# Reshaping a minibinder against a Phaeodactylibacter methyltransferase

The starting design is an 81-residue minibinder that meets its target, a SAM-dependent methyltransferase from Phaeodactylibacter sp., with one helix and three strands. All structures and binding outcomes here are computed, not measured.

Target sequence: MLSQDELKERVVPLMKKQGALYAKKLNVLARKAIAGESIRTITDSGLETVNEAEEGDFIVTNKTSAGESYILKPDVFQEKYRLKRTGEGGMDEYEARGKAVALELTKKMLAQLGLPDHFYFEAPWKEPMKACAGDFLAAPPDFSEVYRIGRKEFFETYSKAE

Starting design: QSKEEKREKIFLKLIKEVRELLEKGKKVKVVLFEVENGNKKVYFFAFFYENEKGKNVFVIAGVLKKQYEIAKEFKRELKKQ

A model of the two together, with the target as the first chain:
């Protein structure tokens, strides 16, 4: 399993040379969490995830077929999203503000990186992440972290910015 | 086996969970979301309650349009009581 530093050292140079800038085009549903609140999300595959919120956290749900939810700290949320529309039930619609540099993991690209068709790395949030051929690796423009986006989700939610 | 069959099982399980909570005397708030994803609509079924330990619990799942329409009727029935 690659650390964030090991992954960045290998990937960031090629992201800078061959990556493209993308923006998340789909809005999210979000609200401020209640401290200690338990959030159960059931995806279209039946996978159930459970997250617990701390004071000031935001619950964010993607408007995708996967329907993934996650928790963001208030600083990160304000940087990445802006309110678009208030909604019923306390869930509001937010528009993504941020950009990402993304690189498709083609077989040719994996060979250039010296990586197999599948590998594991430590996500920025300290959990194991599996990347496969056909996935995308993404980073913010300052390349402070690298994360994986599944191919289906990438084409559903991102578009080339410039 | 199909994604529709899995979705139906998930939806029925969540409806059953809400009914069981109500039978136990819990206050349950059902919330339904219809949102746009490009030219498509995406539907969510959600509910919120406080468990026995006083912890707030929020449950959310994507559902098919057919299930969303059933959930609207389900929510309407809860209001009649």
């Amino acid at each position: 399993m690659l650390s964030q530093d090991e992954l960045k050292e290998r990937v960031v140079p090629l992201m800078k040379k061959q990556g493209a800038l993308y923006a998340k085009k789909l809005n999210v549903l979000a609200r401020k969490a209640i401290a200690g609140e338990s959030i159960r999300t059931i995806t279209d595959s039946g996978l159930e995830t459970v997250n617990e919120a701390e004071e000031g956290d935001f619950i964010v749900t993607n408007k995708t077929s996967a329907g993934e939810s996650y928790i963001l700290k208030p600083d990160v949320f304000q940087e990445k999203y802006r309110l678009k529309r208030t909604g019923e039930g306390g869930m509001d619609e937010y528009e993504a503000r941020g950009k990402a540099v993304a690189l498709e993991l083609t077989k040719k690209m994996l060979a250039q990186l010296g990586l197999p068709d599948h590998f594991y790395f430590e996500a920025p949030w300290k959990e194991p992440m599996k990347a496969c051929a056909g996935d995308f690796l993404a980073a913010p423009p300052d390349f402070s972290e690298v994360y994986r986006i599944g191919r289906k989700e990438f084409f559903e939610t991102y578009s080339k910015a410039e | 086996q199909s994604k529709e069959e899995k979705r139906e099982k998930i939806f029925l399980k969540l409806i059953k969970e809400v009914r069981e909570l109500l039978e136990k005397g819990k206050k349950v708030k059902v919330v339904l979301f219809e949102v746009e994803n490009g030219n498509k609509k995406v539907y969510f079924f959600a509910f919120f309650y406080e468990n026995e330990k006083g912890k707030n619990v929020f449950v959310i799942a994507g559902v098919l349009k057919k299930q969303y329409e059933i959930a609207k009727e389900f929510k309407r029935e809860l209001k009649k009581q």

The binder's third strand pairs with a target strand, with N56, F58 and I60 making backbone hydrogen bonds to target S38, R40 and I42. Its helix lies alongside, forming salt bridges from R7 to target D44 and from E17 to target R40. Its first two strands cover target L29, T61 and K63. Each candidate is built on, and compared with, the current lead, the best design up to that point.

## 1. E36Y and A61S

E36, in the first strand, hydrogen-bonds to target K63 through its backbone, while A61, in the third, grazes target I42. The pair is predicted to be tolerated. Y36 keeps the backbone bond, and S61 adds a hydrogen bond to the target I42 backbone without evident benefit. The starting design remains the lead.

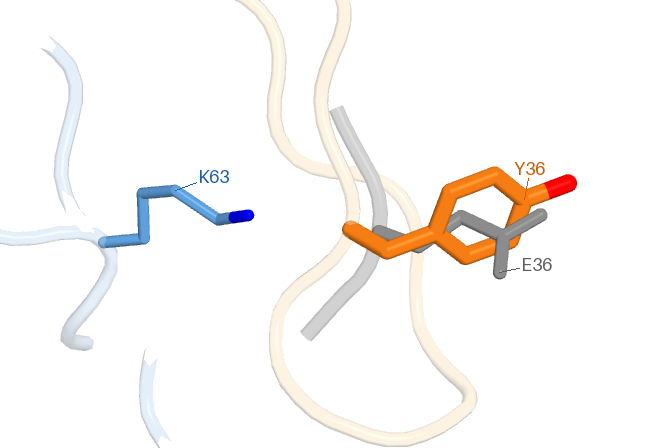
E36Y beside target K63, with the old side chain gray, the new one orange and target residues blue. Here and below, any dashes link polar atoms that lie close in one sampled model; some don't hold up in repeat predictions, and the text doesn't count them.

## 2. K6R and F58W

Helix residue K6 has no persistent contact, and F58 pairs through its backbone with target S38 and R40. These substitutions are predicted to be advantageous, and both are carried forward. R6 reaches target S45, while W58 preserves the pairing and lies against target E37 and I39. The larger ring plausibly buries more of the strand edge, though either substitution could be responsible.

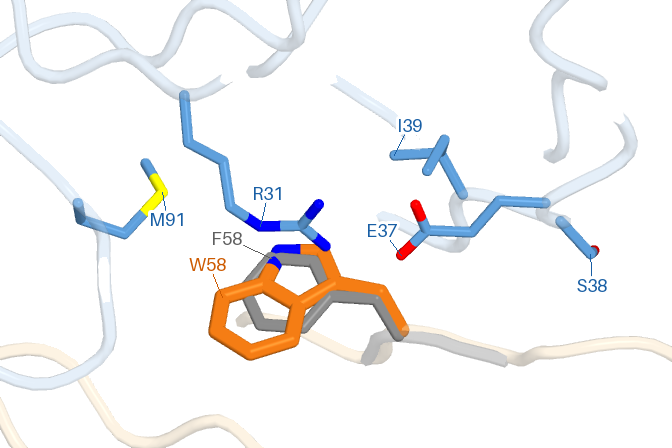
F58W with target R31, E37, S38, I39 and M91.

## 3. R6M

R6 rests against target S45. Methionine here is predicted to be tolerated, leaving the lead unchanged. M6 touches target S45 and G46, while binder I10 loses G46. The positive charge therefore seems dispensable.

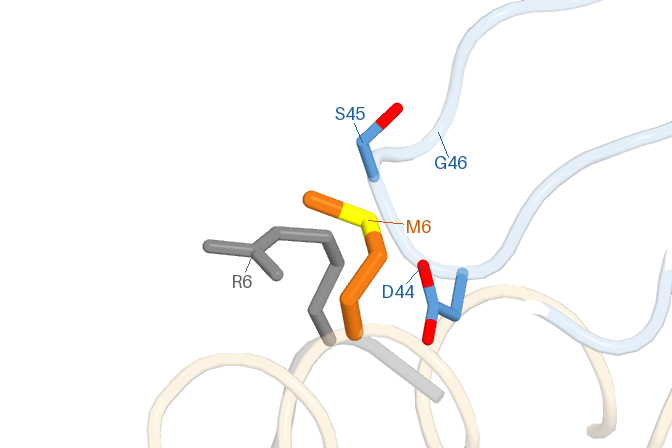
R6M near target D44, S45 and G46, with the old binder laid onto the new pose.

## 4. E36L and N56G

E36 bonds to target K63 through its backbone; N56, in the third strand, touches target I34 and pairs with target S38. The combination is predicted to be damaging and is dropped. Both backbone bonds survive, but G56 loses the I34 contact. Since position 36 accepted tyrosine, glycine is the likelier cause, perhaps because its flexibility loosens the strand.

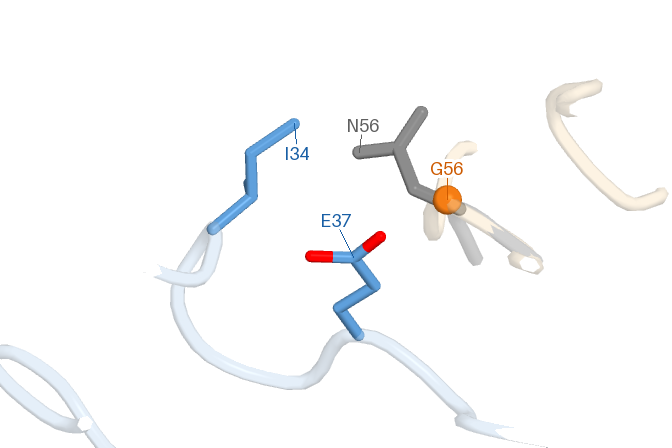
N56G near target I34 and E37.

## 5. G62T

G62, in the third strand, only brushes target I42. Threonine is predicted to be tolerated, and the lead stands. T62 hydrogen-bonds to the backbone of target S65, but a bond to an exposed loop may merely replace one to water.

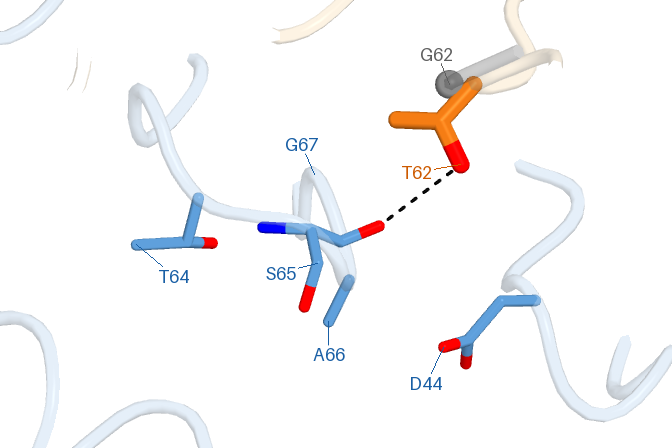
G62T with target D44, T64, S65, A66 and G67.

## 6. E17R and K55N

Helix residue E17 forms a salt bridge with target R40. K55, in the third strand, lies against target S38 and bridges to target E52. This candidate is predicted to be severely damaging and is discarded. No reliable bound arrangement emerges, so its contacts cannot be read. Removing both charge pairs while placing arginine opposite arginine is a plausible cause.

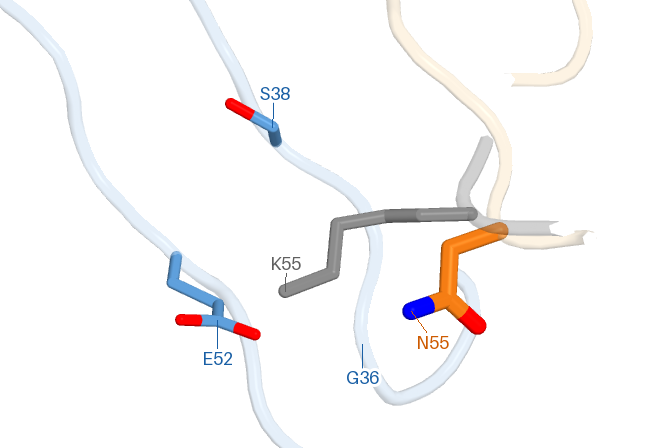
K55N with target G36, S38 and E52.

## 7. K55Y and I60T

K55 contacts target S38 and E52, while I60 pairs with target R40 and I42 and, in the starting design, touches target T41. Together the substitutions are predicted to be damaging, so neither is kept. Y55 finds no lasting partner, T60 retains the backbone bonds, and binder N37 loses its bond to target K63. The missing salt bridge or the smaller, more polar residue at 60 could explain the decline.

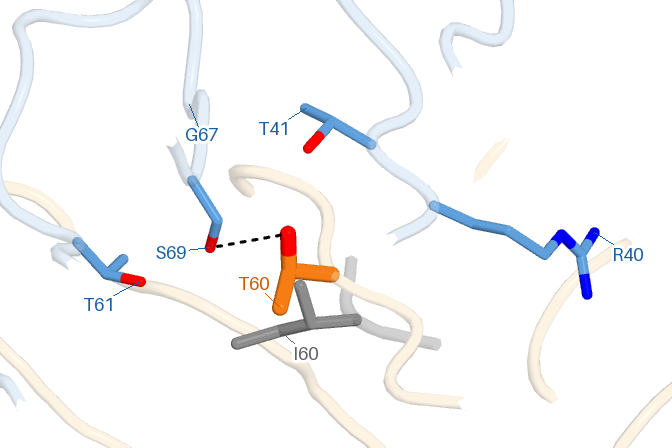
I60T among target R40, T41, T61, G67 and S69.

## 8. V59Q and I60E

V59 rests on target R40, next to I60 in the paired strand. Replacing both is predicted to be strongly damaging, and the lead is retained. Q59 hydrogen-bonds to the target R40 backbone and E60 to target S69, but binder E17 loses its salt bridge. The new bonds probably cannot repay the cost of partly burying polar groups where branched hydrophobic residues had supported the strand.

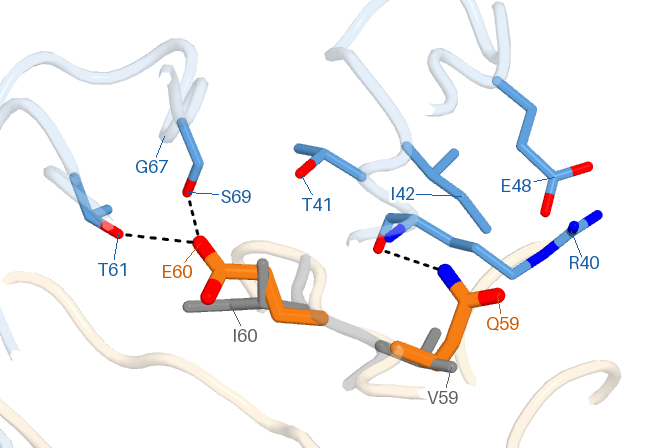
V59Q and I60E with target R40, T41, I42, E48, T61, G67 and S69.

## 9. L32A and G62N

L32, in the first strand, has no regular target contact, and G62 skims target I42. The predictions class this pair as tolerated, with no change of lead. A32 stays out of contact, N62 meets target S65, and binder R6 gains a bond to the target D44 backbone. Position 62 again appears to have room for a modest polar group.

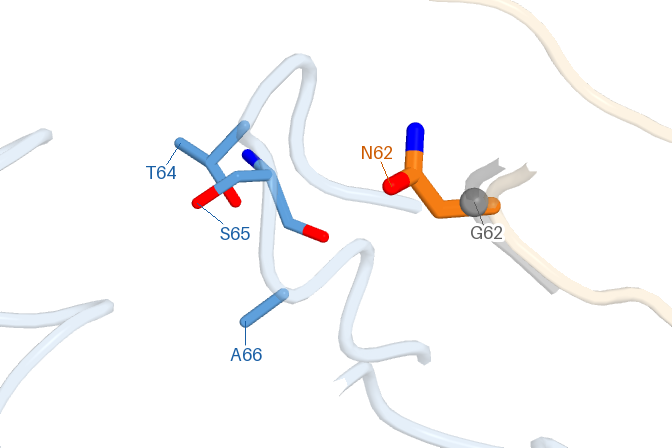
G62N beside target T64, S65 and A66.

## 10. V35L and N37H

In the first strand, V35 touches target L29 and K63, and N37 hydrogen-bonds to the K63 backbone. Both changes together are predicted to be tolerated, but are not adopted. L35 extends to target V28, while H37 keeps the bond and leans against K63. The existing interactions are preserved, and the extra contact seems to add little.

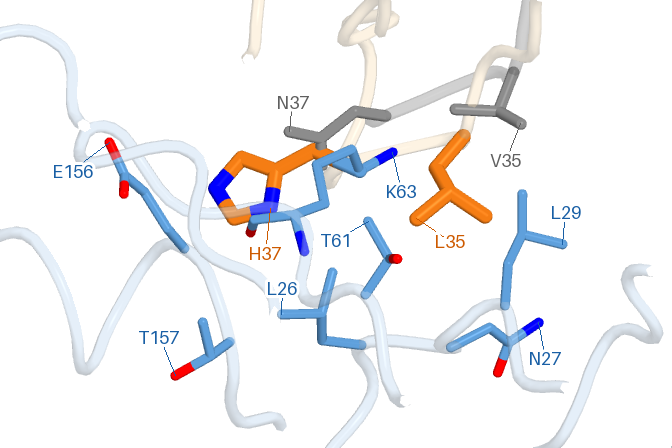
V35L and N37H with target L26, N27, L29, T61, K63, E156 and T157.

## 11. L14Y

Helix residue L14 makes only glancing contact with target I42. Tyrosine is predicted to be advantageous and joins the current lead. Y14 lies against target I42 and E48 and hydrogen-bonds to E48, so its ring and hydroxyl apparently suit this mixed hydrophobic and acidic patch. The gain comes despite binder R7 losing its salt bridge to target D44 and I60 its backbone bond to target I42.

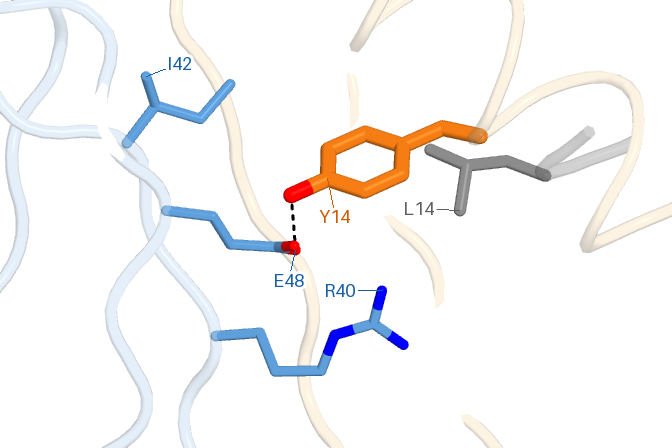
L14Y with target R40, I42 and E48.

## 12. N56Q and I60Q

N56 touches target I34 and pairs with target S38; I60 now pairs with target R40 alone. The two glutamines are predicted to be damaging and are not kept. The pairing persists, Q56 trades I34 for a hydrogen bond to target E37, and Q60 bonds to target T61 and S69. Binder K3 and R7 lose contacts. A polar residue at 60 is again suspect, though position 56 may contribute.

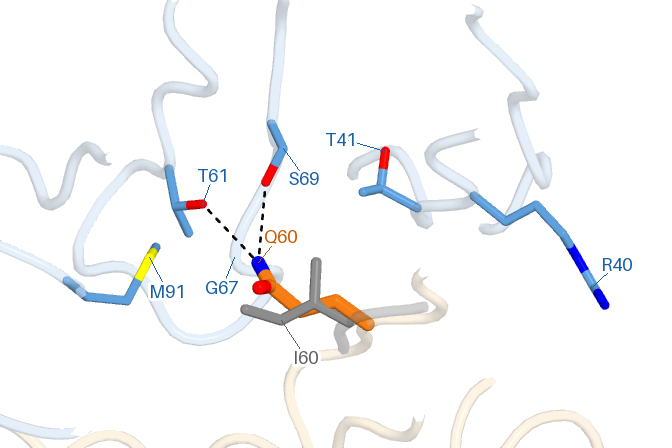
I60Q among target R40, T41, T61, G67, S69 and M91.

## 13. E34R and N37L

In the first strand, E34 grazes target E88, while N37 touches target L26 and bonds to the target K63 backbone. This pair is predicted to be damaging, leaving the lead in place. R34 finds no stable partner despite the nearby acid, and L37 keeps only L26. Contacts also shift along the binder helix, but none of this clearly explains the result.

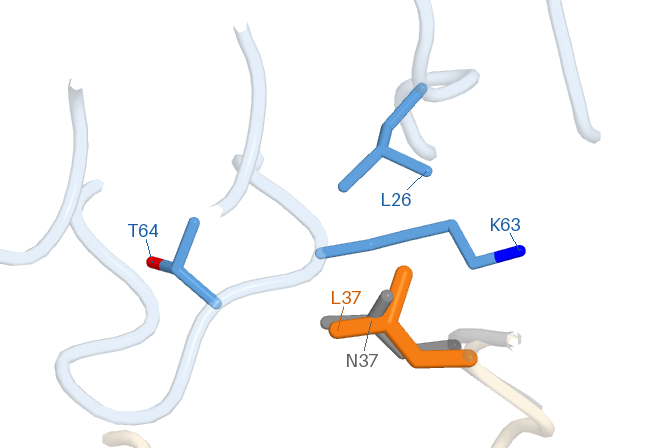
N37L with target L26, K63 and T64.

## 14. E17N and F44L

E17 bridges to target R40, and second-strand F44 covers target T61 and G67. The candidate is predicted to be tolerated, without displacing the lead. N17 makes no sustained contact and L44 only light ones, while binder F33, V42 and V57 gain contacts with target M91, K63 and R40, respectively. These may compensate; either way, the E17 salt bridge appears dispensable here.

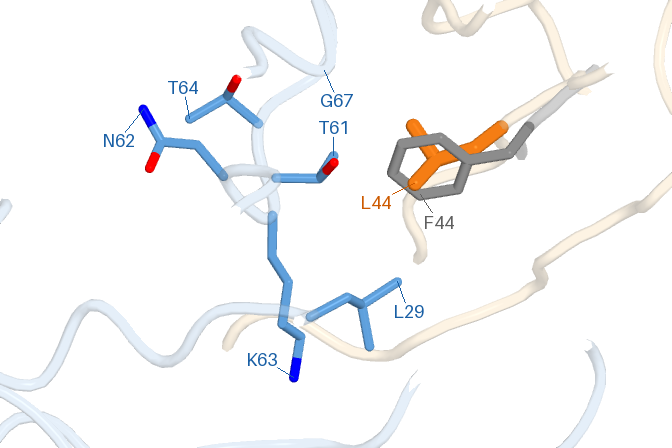
F44L with target L29, T61, N62, K63, T64 and G67.

## 15. F48I and V59F

Second-strand F48 lies against target I34, and V59 against target R40. The predicted effect is severely damaging, so both are discarded. I48 loses touch with the target, while F59 spreads across target R40 and I42, and binder R7 loses its contact with I42. The bulkier ring may crowd the helix, or the uncovered I34 may be the greater cost.

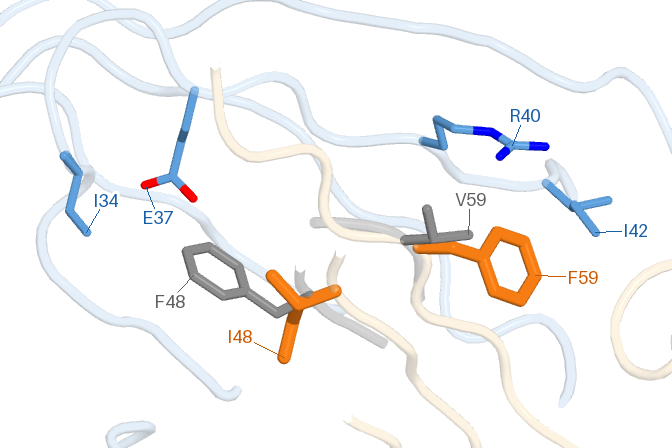
F48I and V59F with target I34, E37, R40 and I42.

## 16. R7A and N37K

Helix residue R7 touches target I42 and A66 and bonds to the backbone at target T43 and A66; N37 contacts target L26 and K63. Substituting both is predicted to be tolerated, and the lead stays. A7 is out of contact, while K37 keeps L26 and forms a salt bridge with target E156. That bridge may offset the losses, or the original bonds may simply contribute little.

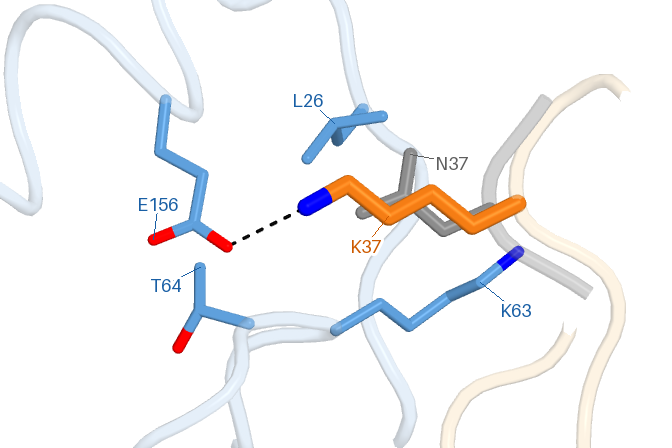
N37K with target L26, K63, T64 and E156.

## 17. E17W and V35W

E17 bridges to target R40, and V35 sits against target L29 and K63. The tryptophans are predicted to be damaging and are set aside. Each touches its predecessor's partners, but binder E36 loses its backbone bond to K63 and V31 its contact with target G89. Since leucine was accommodated at 35, tryptophan may be too large and displace the first strand, although W17 could share responsibility.

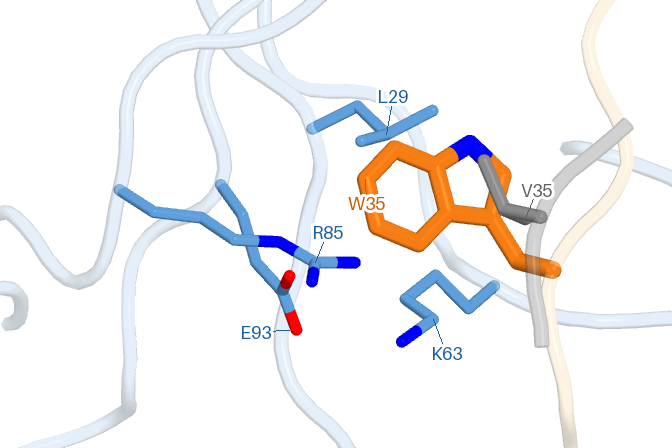
V35W with target L29, K63, R85 and E93.

## 18. F33Y and N37A

First-strand F33 touches target L29 and G89, while N37 meets target L26 and bonds to the target K63 backbone. This combination is predicted to be advantageous and becomes the lead. Y33 hydrogen-bonds to the target G89 backbone and lies against G89 and M91. A37 rests on K63, and binder V42 gains contacts with target K63 and S65. The hydroxyl may anchor the loop while alanine permits a closer approach, but their contributions cannot be separated.

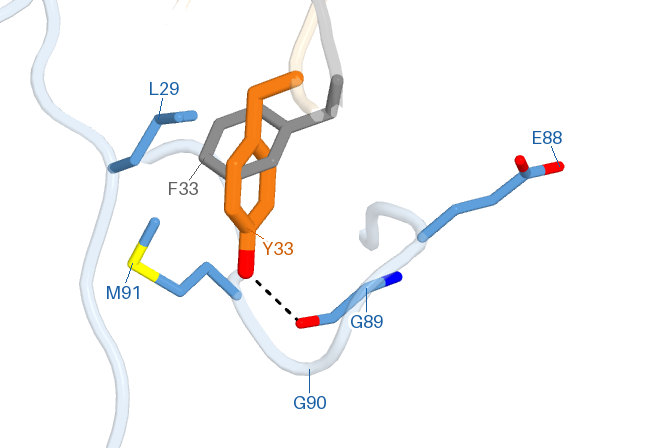
F33Y with target L29, E88, G89, G90 and M91.

## The resulting design

Candidate 18 is the best overall, carrying K6R, L14Y, F33Y, N37A and F58W. It is predicted to be a large improvement on the start, with a confidently modelled interface.

Final design: QSKEERREKIFLKYIKEVRELLEKGKKVKVVLYEVEAGNKKVYFFAFFYENEKGKNVWVIAGVLKKQYEIAKEFKRELKKQ

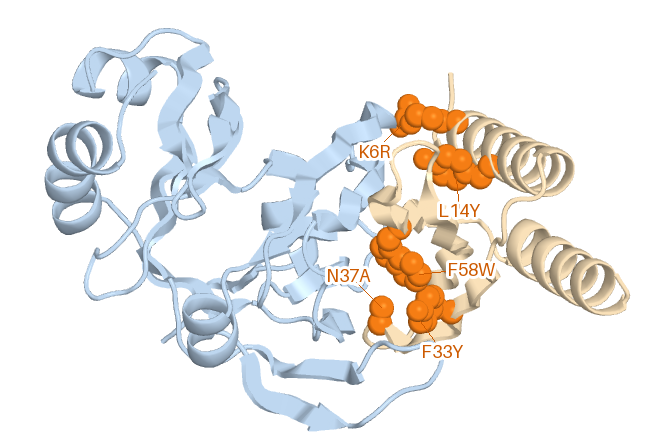
The final complex, with the target pale blue, the binder pale orange and the side chains that differ from the start shown as orange spheres.

## What this target wants

The predictions favor a binder whose third strand pairs with target S38 and R40, with tryptophan at 58 over target E37 and I39 and branched hydrophobic residues at 59 and 60. They favor lysine at 55 facing target E52, asparagine at 56, and phenylalanine at 48 against target I34. Tyrosine at 14, reaching target E48, has the clearest support because it was beneficial alone. On the first strand, the preferred arrangement is tyrosine at 33 toward target G89, a modest aliphatic residue at 35 over target L29, and alanine at 37 beside target K63. Positions 6 and 62 appear permissive.

The modelled results argue against polar residues at 60, glutamine or phenylalanine at 59, glycine at 56, tryptophan at 35, and arginine or tryptophan at 17 opposite target R40. Each warning comes from paired substitutions, so individual blame is uncertain. Overall, the predictions favor extending side chains into nearby patches while preserving the paired strand's hydrophobic residues; added hydrogen bonds do not appear to make up for losing them.